Swaps in a minibinder against a DUF6265 protein

A tryptophan in a loop is the landmark of this site, with aromatic residues lining the strands nearby. The target was a DUF6265 domain-containing protein from Betaproteobacteria, and the binder was a 72-residue minibinder. All structures and outcomes were computed from models of the interface, and none was measured in an experiment.

Target sequence: MRYLATVFLVIAANAFAQSPTTITTPPLATPPPGPQLQPPKVAATINDAAWLQGYWVGEGMGGVGEDNWMPPSKGVMLGTFRLTKSDGSKEFYELLGIEEFEGSLRIVVKHFNIDWVGWEEKDVSYKFRLTKLTTDEMVFGALAFQRTAPDTFVFRLTMRQKEGPPKVETITFRKKPL

Starting binder: MDASEKLFKIIANSKPGEEIEVPVSLLKELYEGEKYEFIDKKDSIILTKAEVHRIYMFYLFGDDLEGIKPLN

Folding the sequences together gives this model.
């Protein structure tokens, strides 16, 4: 898919209250090739994600992560995530859902400052479709959840970089009582 | 600190609707490997928190995001 998305980034931000002098940018950022436009559908129901329910704690991404997932209800698992840095401060909260969508699953997320100022507009959320499912692994594009034991899973976050291979951050989560 | 970390800090420290002055050099650093050139007559552009966040998310995840462009 060829986006003039960078043009939108700069020029579509006319709500930026820019001066009348316009910076004209050529189509600069064709997005890097992502997953194929129509990968094979990965058939799934919310029960395929049900092993994730519970309270999980792990170290990574510069701090201690706490991941909590409610049981499946009407095709959805609602979840939360928070990260606590080594100095005891928290950088952000997430409200998440894993939901049934088009015969498969997707993750939906919104982000908040620790003072609850939202990052997205009120009607915007970010979504990642399920791209791989095995007995012990769910992959939603850049987001992967791999169970390695009944009380342990590894989360992998794959992030593109300006140059070089994608950066992968991991957290090994262990299940904890609430 | 790389460009993505700088954007994250901008997002974390801003308020909804706040006009955020983002250095054009920071945006160029993000897109340098995308093999584009552009004419730039300004040192910065003004964005909202949500717009900076959308740029950040698209830069990191691209087409892994369902139906998202840097600005919709």
């Amino acid at each position: 898919m060829r986006y003039l998305a960078t043009v939108f980034l700069v020029i579509a931000a006319n709500a930026f209250a820019q001066s009348p002098t316009t910076i004209t940018t050529p189509p600069l950022a064709t997005p890097p090739p992502g997953p194929q436009l129509q990968p094979p559908k990965v058939a799934a129901t919310i029960n395929d994600a049900a092993w994730l329910q519970g309270y999980w704690v792990g170290e990574g991404m510069g701090g201690v992560g706490e991941d909590n997932w409610m049981p499946p209800s009407k095709g959805v698992m609602l979840g939360t995530f928070r990260l606590t840095k080594s100095d005891g401060s928290k950088e952000f909260y997430e409200l998440l859902g894993i939901e049934e969508f088009e015969g498969s699953l997707r993750i939906v997320v919104k982000h908040f400052n620790i003072d609850w100022v939202g990052w997205e507009e009120k009607d915007v959320s970010y979504k990642f479709r399920l791209t791989k499912l095995t007995t012990d692994e769910m992959v939603f594009g850049a987001l992967a959840f791999q169970r390695t034991a009944p009380d342990t899973f590894v989360f992998r976050l794959t992030m593109r970089q300006k140059e070089g291979p994608p950066k992968v951050e991991t957290i090994t989560f262990r299940k904890k009582p609430l | 600190m790389d460009a993505s970390e700088k954007l994250f800090k901008i997002i974390a420290n801003s308020k909804p609707g706040e006009e955020i002055e983002v250095p054009v050099s920071l945006l160029k650093e993000l897109y340098e490997g995308e093999k584009y050139e552009f004419i730039d007559k300004k040192d910065s552009i003004i964005l909202t928190k949500a717009e900076v966040h959308r740029i950040y998310m698209f830069y990191l995840f691209g087409d892994d995001l369902e139906g998202i462009k840097p600005l919709n």

At the start, the binder's first helix lay against target Trp119, while its third helix and the following loop covered target Tyr126, Phe128 and Met159. Each mutant was built on, and compared with, the best design so far.

Mutant 1. N13T/H53F ranked higher and was kept. In the binder's third helix, Phe53 packed against target His111, Trp119, Glu120 and Tyr126, as the histidine had. A nonpolar ring plausibly suits this largely aromatic pocket better. However, the pose shifted, and Thr13, though making no steady contact, may have contributed.

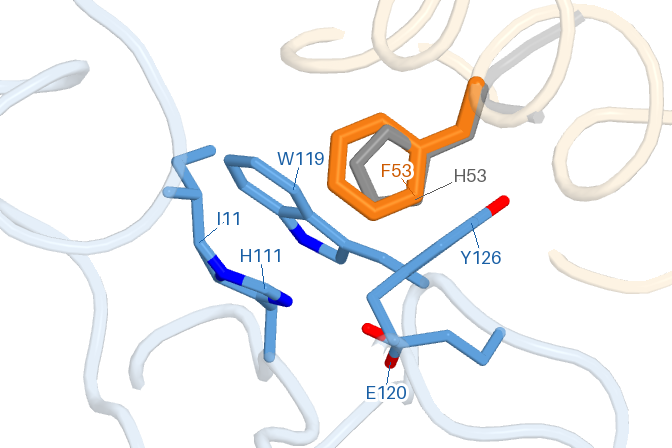
H53F near target His111, Trp119, Glu120 and Tyr126, with the old side chain gray, the new one orange and target residues blue. Only one of the repeated predictions is pictured each time, with dashes for its possible hydrogen bonds; a bond that most other predictions lack is treated as absent in the text.

Mutant 2. D2E/E34L/D64L ranked lower. The binder's loop residue Asp64 had touched target Phe128, Gly141 and Ala142 and hydrogen-bonded to the Ala142 backbone. Leucine, which has no polar side-chain atoms, lost that bond and the Phe128 contact, a likely cost. The other two positions hardly met the target.

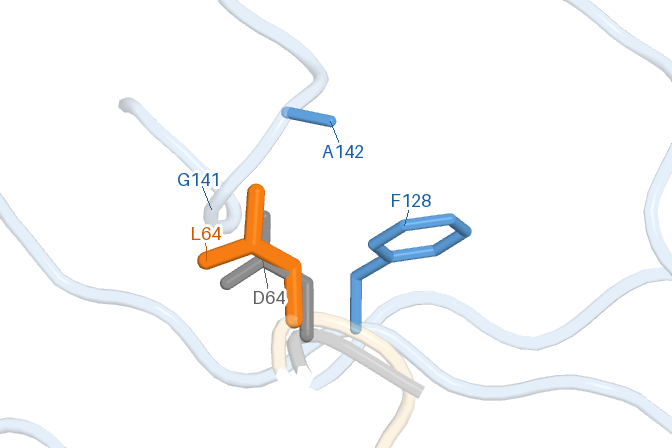
D64L beside target Phe128, Gly141 and Ala142.

Mutant 3. A50S/E66D/K69E moved higher in the ranking and was carried forward. Binder Ser50, in the third helix, retained alanine's packing on target Glu120 and Glu121 and added a hydrogen bond to Glu121. The shorter Asp66 gave up a salt bridge to target Arg106 but kept the one to Arg129 and the backbone pairing with Lys127. Glu69 made no steady contact. The new hydrogen bond may explain the gain, though it was not tested alone.

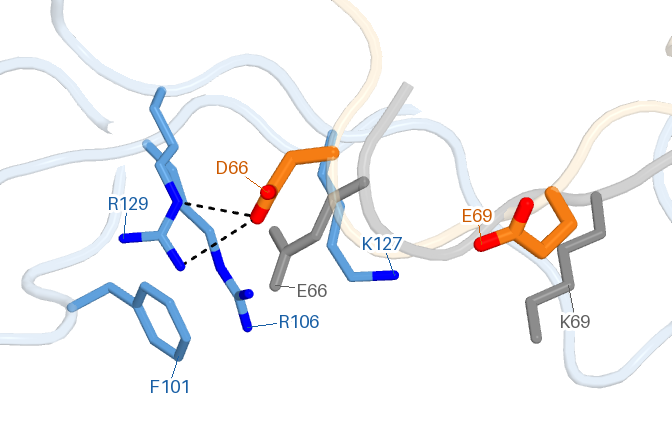
E66D and K69E with target Phe101, Arg106, Lys127 and Arg129.

Mutant 4. I11H/A12Y/L65F ranked far lower. No reliable pose emerged, so the new contacts could not be read. Binder Ile11 had rested on target Trp119, and Leu65 on target Tyr126 and Phe128; rings may have fitted these places poorly.

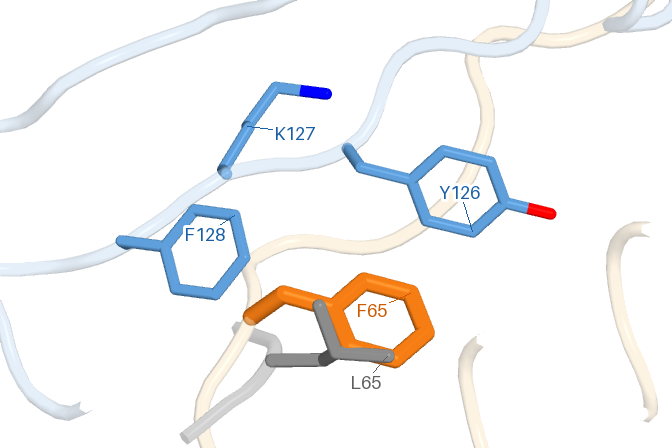
L65F laid onto the earlier pose beside target Tyr126, Lys127 and Phe128.

Mutant 5. I11L/S50R also came out far lower. In the first helix, binder Leu11 lost isoleucine's contact with target Trp119. Arg50 traded the hydrogen bond to target Glu121 for one to the Gly118 backbone, and the pose shifted. Although its charge complements the nearby glutamates, arginine may be too long here.

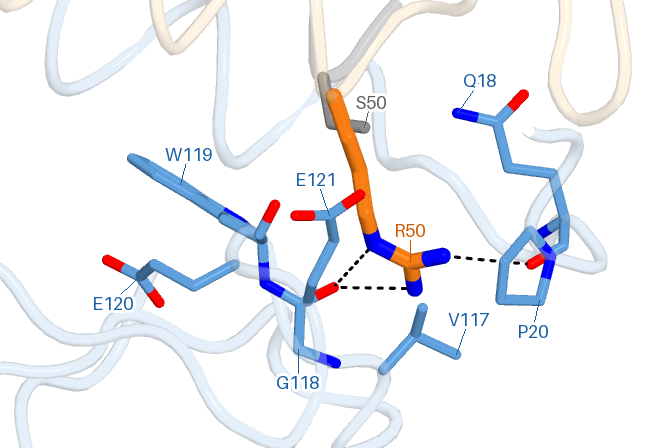
S50R near target Gly118, Trp119, Glu120 and Glu121.

Mutant 6. With P16F/R54I, the design ranked far lower and adopted a different pose. The binder's loop residue Pro16 had packed on target Val117, which phenylalanine only grazed. Binder Ile54 met the target's Phe16, far from the Val124 and Tyr126 that arginine had brushed. Losing proline's rigidity may have helped displace the binder.

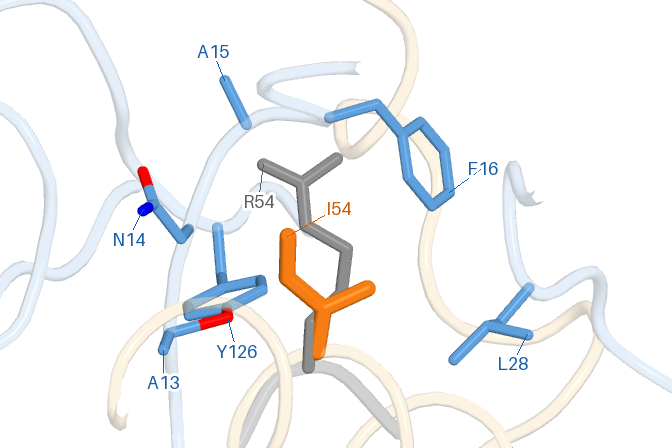
R54I with target Ala15, Phe16 and Tyr126.

Mutant 7. F53Y/M57L/L65S fell far lower, and the model could not place it with confidence. All three original binder residues had packed on target Tyr126. Adding hydroxyls at 53 and 65 and a branch at 57 probably disturbed that shared nonpolar surface.

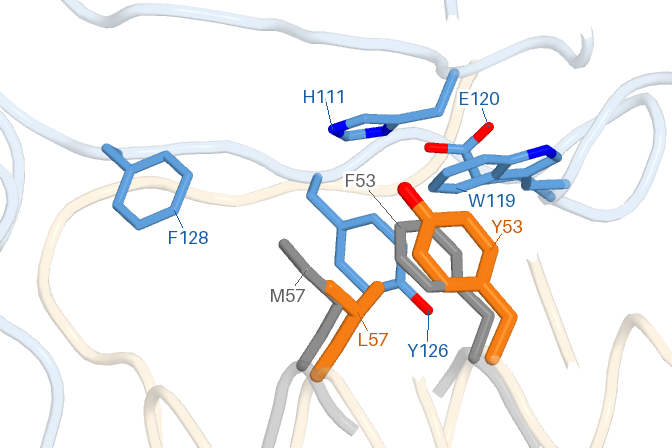
F53Y and M57L laid onto the earlier pose near target His111, Trp119, Tyr126 and Phe128.

Mutant 8. D64N/L65W ranked far lower. Binder Trp65 still reached target Tyr126 and Phe128, but in a different pose, and Asn64 held none of aspartate's contacts. Either the bulky ring or the missing charge could have unseated the loop.

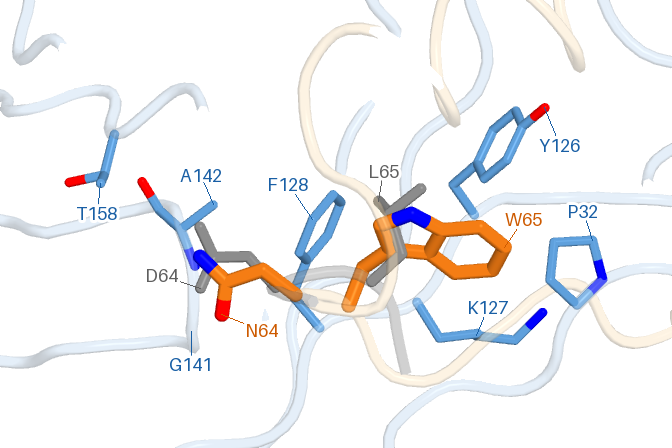
D64N and L65W near target Tyr126, Phe128, Gly141 and Ala142.

Mutant 9. T48K/Y59F ranked far higher and became the best design so far. On the binder's second strand, Thr48 had scarcely reached target Glu121, whereas the longer, positive lysine formed a salt bridge with it. Phe59 lost tyrosine's hydrogen bond to the target Lys162 backbone, but packed on that residue and bonded to Arg160 through its own backbone. As the pose shifted, binder Glu5 paired with target Lys167, despite lying near the like-charged Glu169, and the binder's Ile11 backbone bonded to target Asn113. The gain may reflect both swaps and this reseating of the first helix.

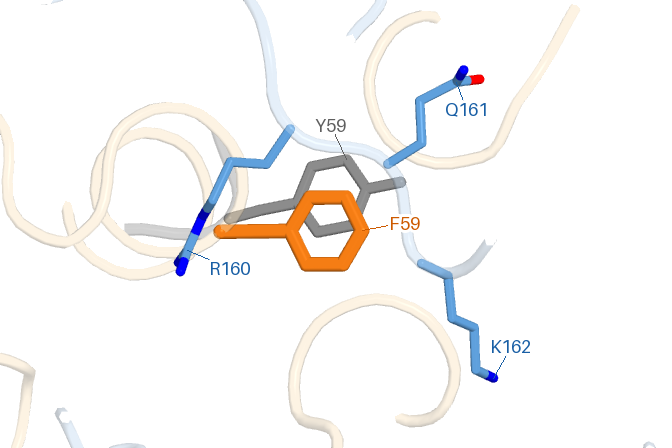
Y59F beside target Arg160, Gln161 and Lys162.

Mutant 10. E32Y/E37D landed far lower. Neither loop glutamate had made steady contact. Binder Tyr32 now packed on target Arg160, but the pose shifted and the first helix lost its Glu5 salt bridge and Ile11 backbone bond. Those losses apparently outweighed the new contact.

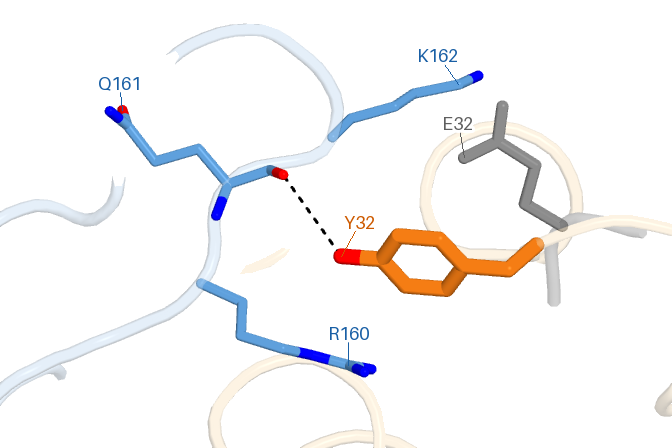
E32Y near target Arg160, Gln161 and Lys162.

Mutant 11. S14Y/D40W/S50H ranked far lower. Binder His50 still hydrogen-bonded to target Glu121 but, like Arg50 earlier, no longer touched Glu120, hinting that a small residue fits best. The pose was different, and the new aromatic residues in the binder's loops found no steady partner.

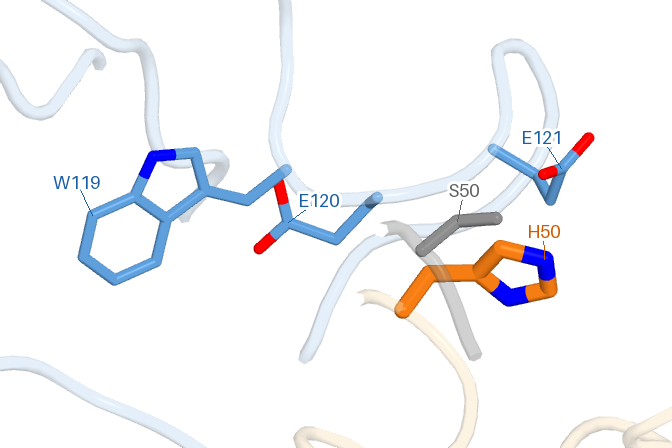
S50H beside target Trp119, Glu120 and Glu121.

Mutant 12. For K35D/D64E, the ranking was again far lower. Binder Glu64 preserved the charge and the bond to the target Ala142 backbone, yet lost Phe128, as leucine and asparagine had. This suggests that aspartate's length matters alongside its charge. Asp35 made no steady contact, and the first helix lost backbone bonds to target Asn113.

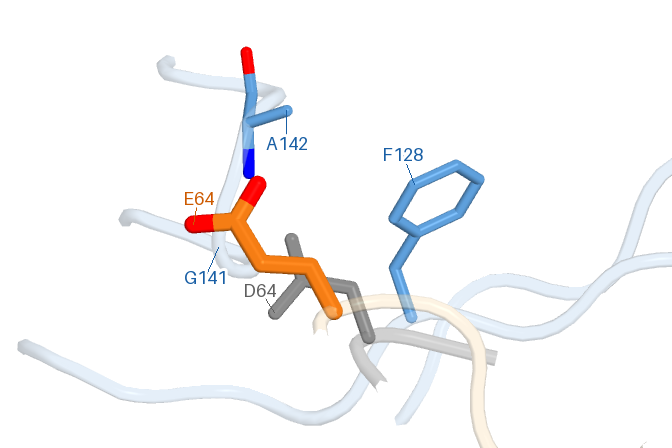
D64E beside target Phe128, Gly141 and Ala142.

Mutant 13. S14N/I39M/I68M ranked far lower. In the binder's closing loop, Met68 kept isoleucine's contact with target Tyr126 and added Val124, while positions 14 and 39 remained marginal. These local changes explain little, but the shifted pose lost the backbone bonds from binder Ile11 and Ala12 to target Asn113.

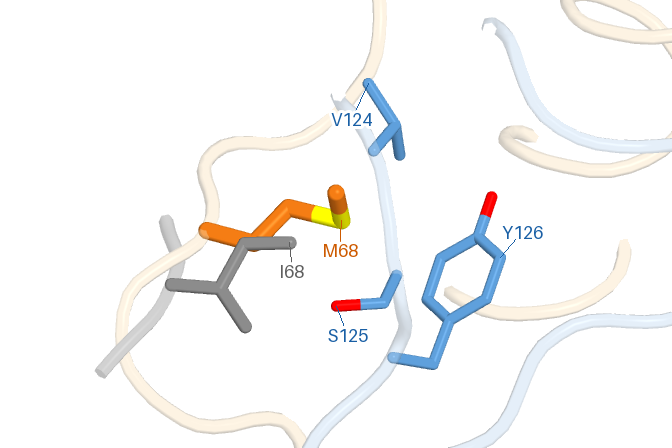
I68M beside target Val124, Ser125 and Tyr126.

Mutant 14. F8Y/I46V dropped far lower. The first helix's Phe8 had packed on target Phe92 and Trp119. Tyrosine kept Trp119 but left Phe92 and hydrogen-bonded to Glu91, and the binder's Glu5 salt bridge disappeared. The hydroxyl may have drawn the ring from its nonpolar seat. Binder position 46 had no steady contact either way.

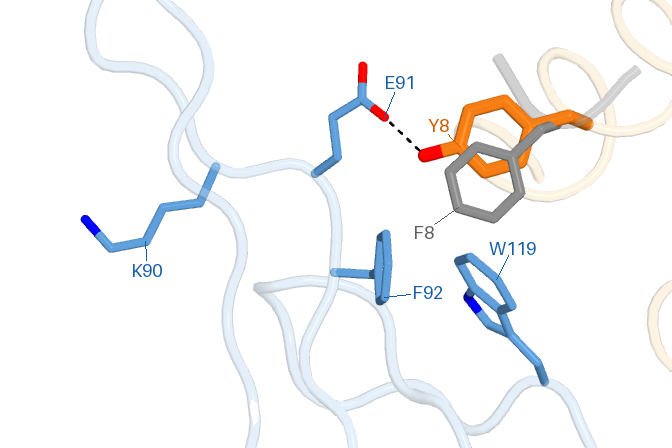
F8Y among target Lys90, Glu91, Phe92 and Trp119.

Mutant 15. F38Y/R54V ranked far lower. The binder's loop residue Tyr38 picked up target Thr21 and Thr22, and the Val54 backbone bonded to target Tyr126, but the Glu5 and Ile11 polar contacts were lost. As with isoleucine, a beta-branched residue at 54 may have suited the third helix poorly.

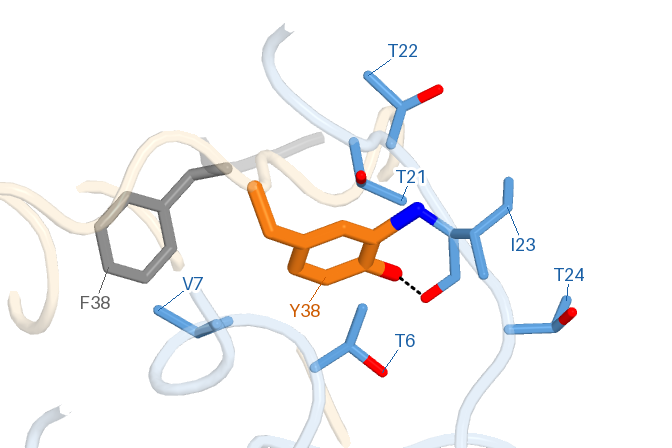
F38Y near target Thr21 and Thr22.

Mutant 16. A12H/E32L ranked lower. Binder His12 retained the backbone bond to target Asn113 but exchanged alanine's packing on Trp119 for contacts with Glu91. Leu32 met target Arg160, as tyrosine had. The binder's Glu5 salt bridge and Phe8 contact with target Phe92 both went, perhaps because the larger residue at 12 nudged the helix.

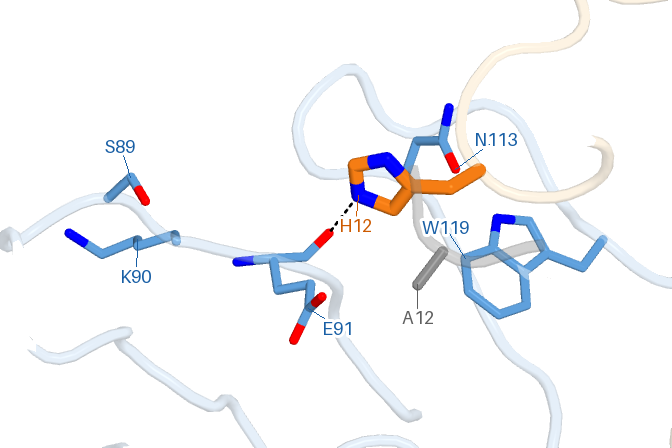
A12H near target Glu91, Asn113 and Trp119.

Mutant 17. E5K/F59M ranked far lower. Binder Lys5 lost the salt bridge to target Lys167, as expected from reversing the charge. Met59 kept the backbone bond to target Arg160 but lost the ring's packing on Lys162. Either loss could underlie the different pose.

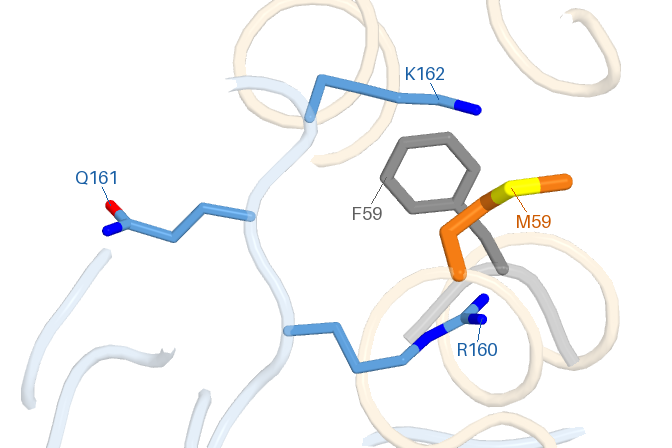
F59M beside target Arg160, Gln161 and Lys162.

The best design overall was mutant 9, carrying N13T/T48K/A50S/H53F/Y59F/E66D/K69E. It ranked far higher than the start, with a confidently predicted interface.

Final binder: MDASEKLFKIIATSKPGEEIEVPVSLLKELYEGEKYEFIDKKDSIILKKSEVFRIYMFFLFGDDLDGIEPLN

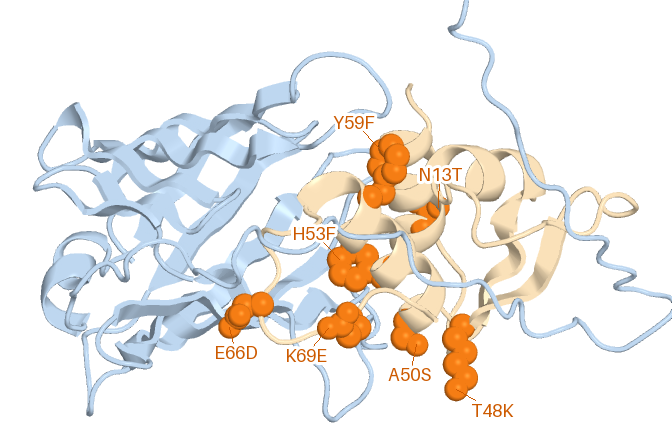
The final complex, with the target pale blue, the binder pale orange and side chains that differ from the start as orange spheres.

Because swaps came in groups, preferences at single positions remain inferences. The predictions favor nonpolar binder side chains over the target's aromatic residues: Phe8, Ile11, a small Ala12 and Phe53 around Trp119, and Met57, Leu65 and Ile68 on Tyr126. Binder Leu60 and Phe61, never varied, covered target Met159, with Phe61 also reaching Phe128.

Around this core, the predictions favor matched polar partners: binder Lys48 and a small Ser50 for target Glu121, Glu5 for Lys167, Asp66 for Arg129, and the short Asp64 for the Ala142 backbone. They also favor a ring at binder position 59 against target Lys162, and intact backbone bonds to target Asn113, Lys127 and Arg160. They count against added bulk at binder positions 12, 50 and 65, hydroxyls on the rings at 8 and 53, replacing Asp64, and peripheral contacts gained at the expense of the first helix.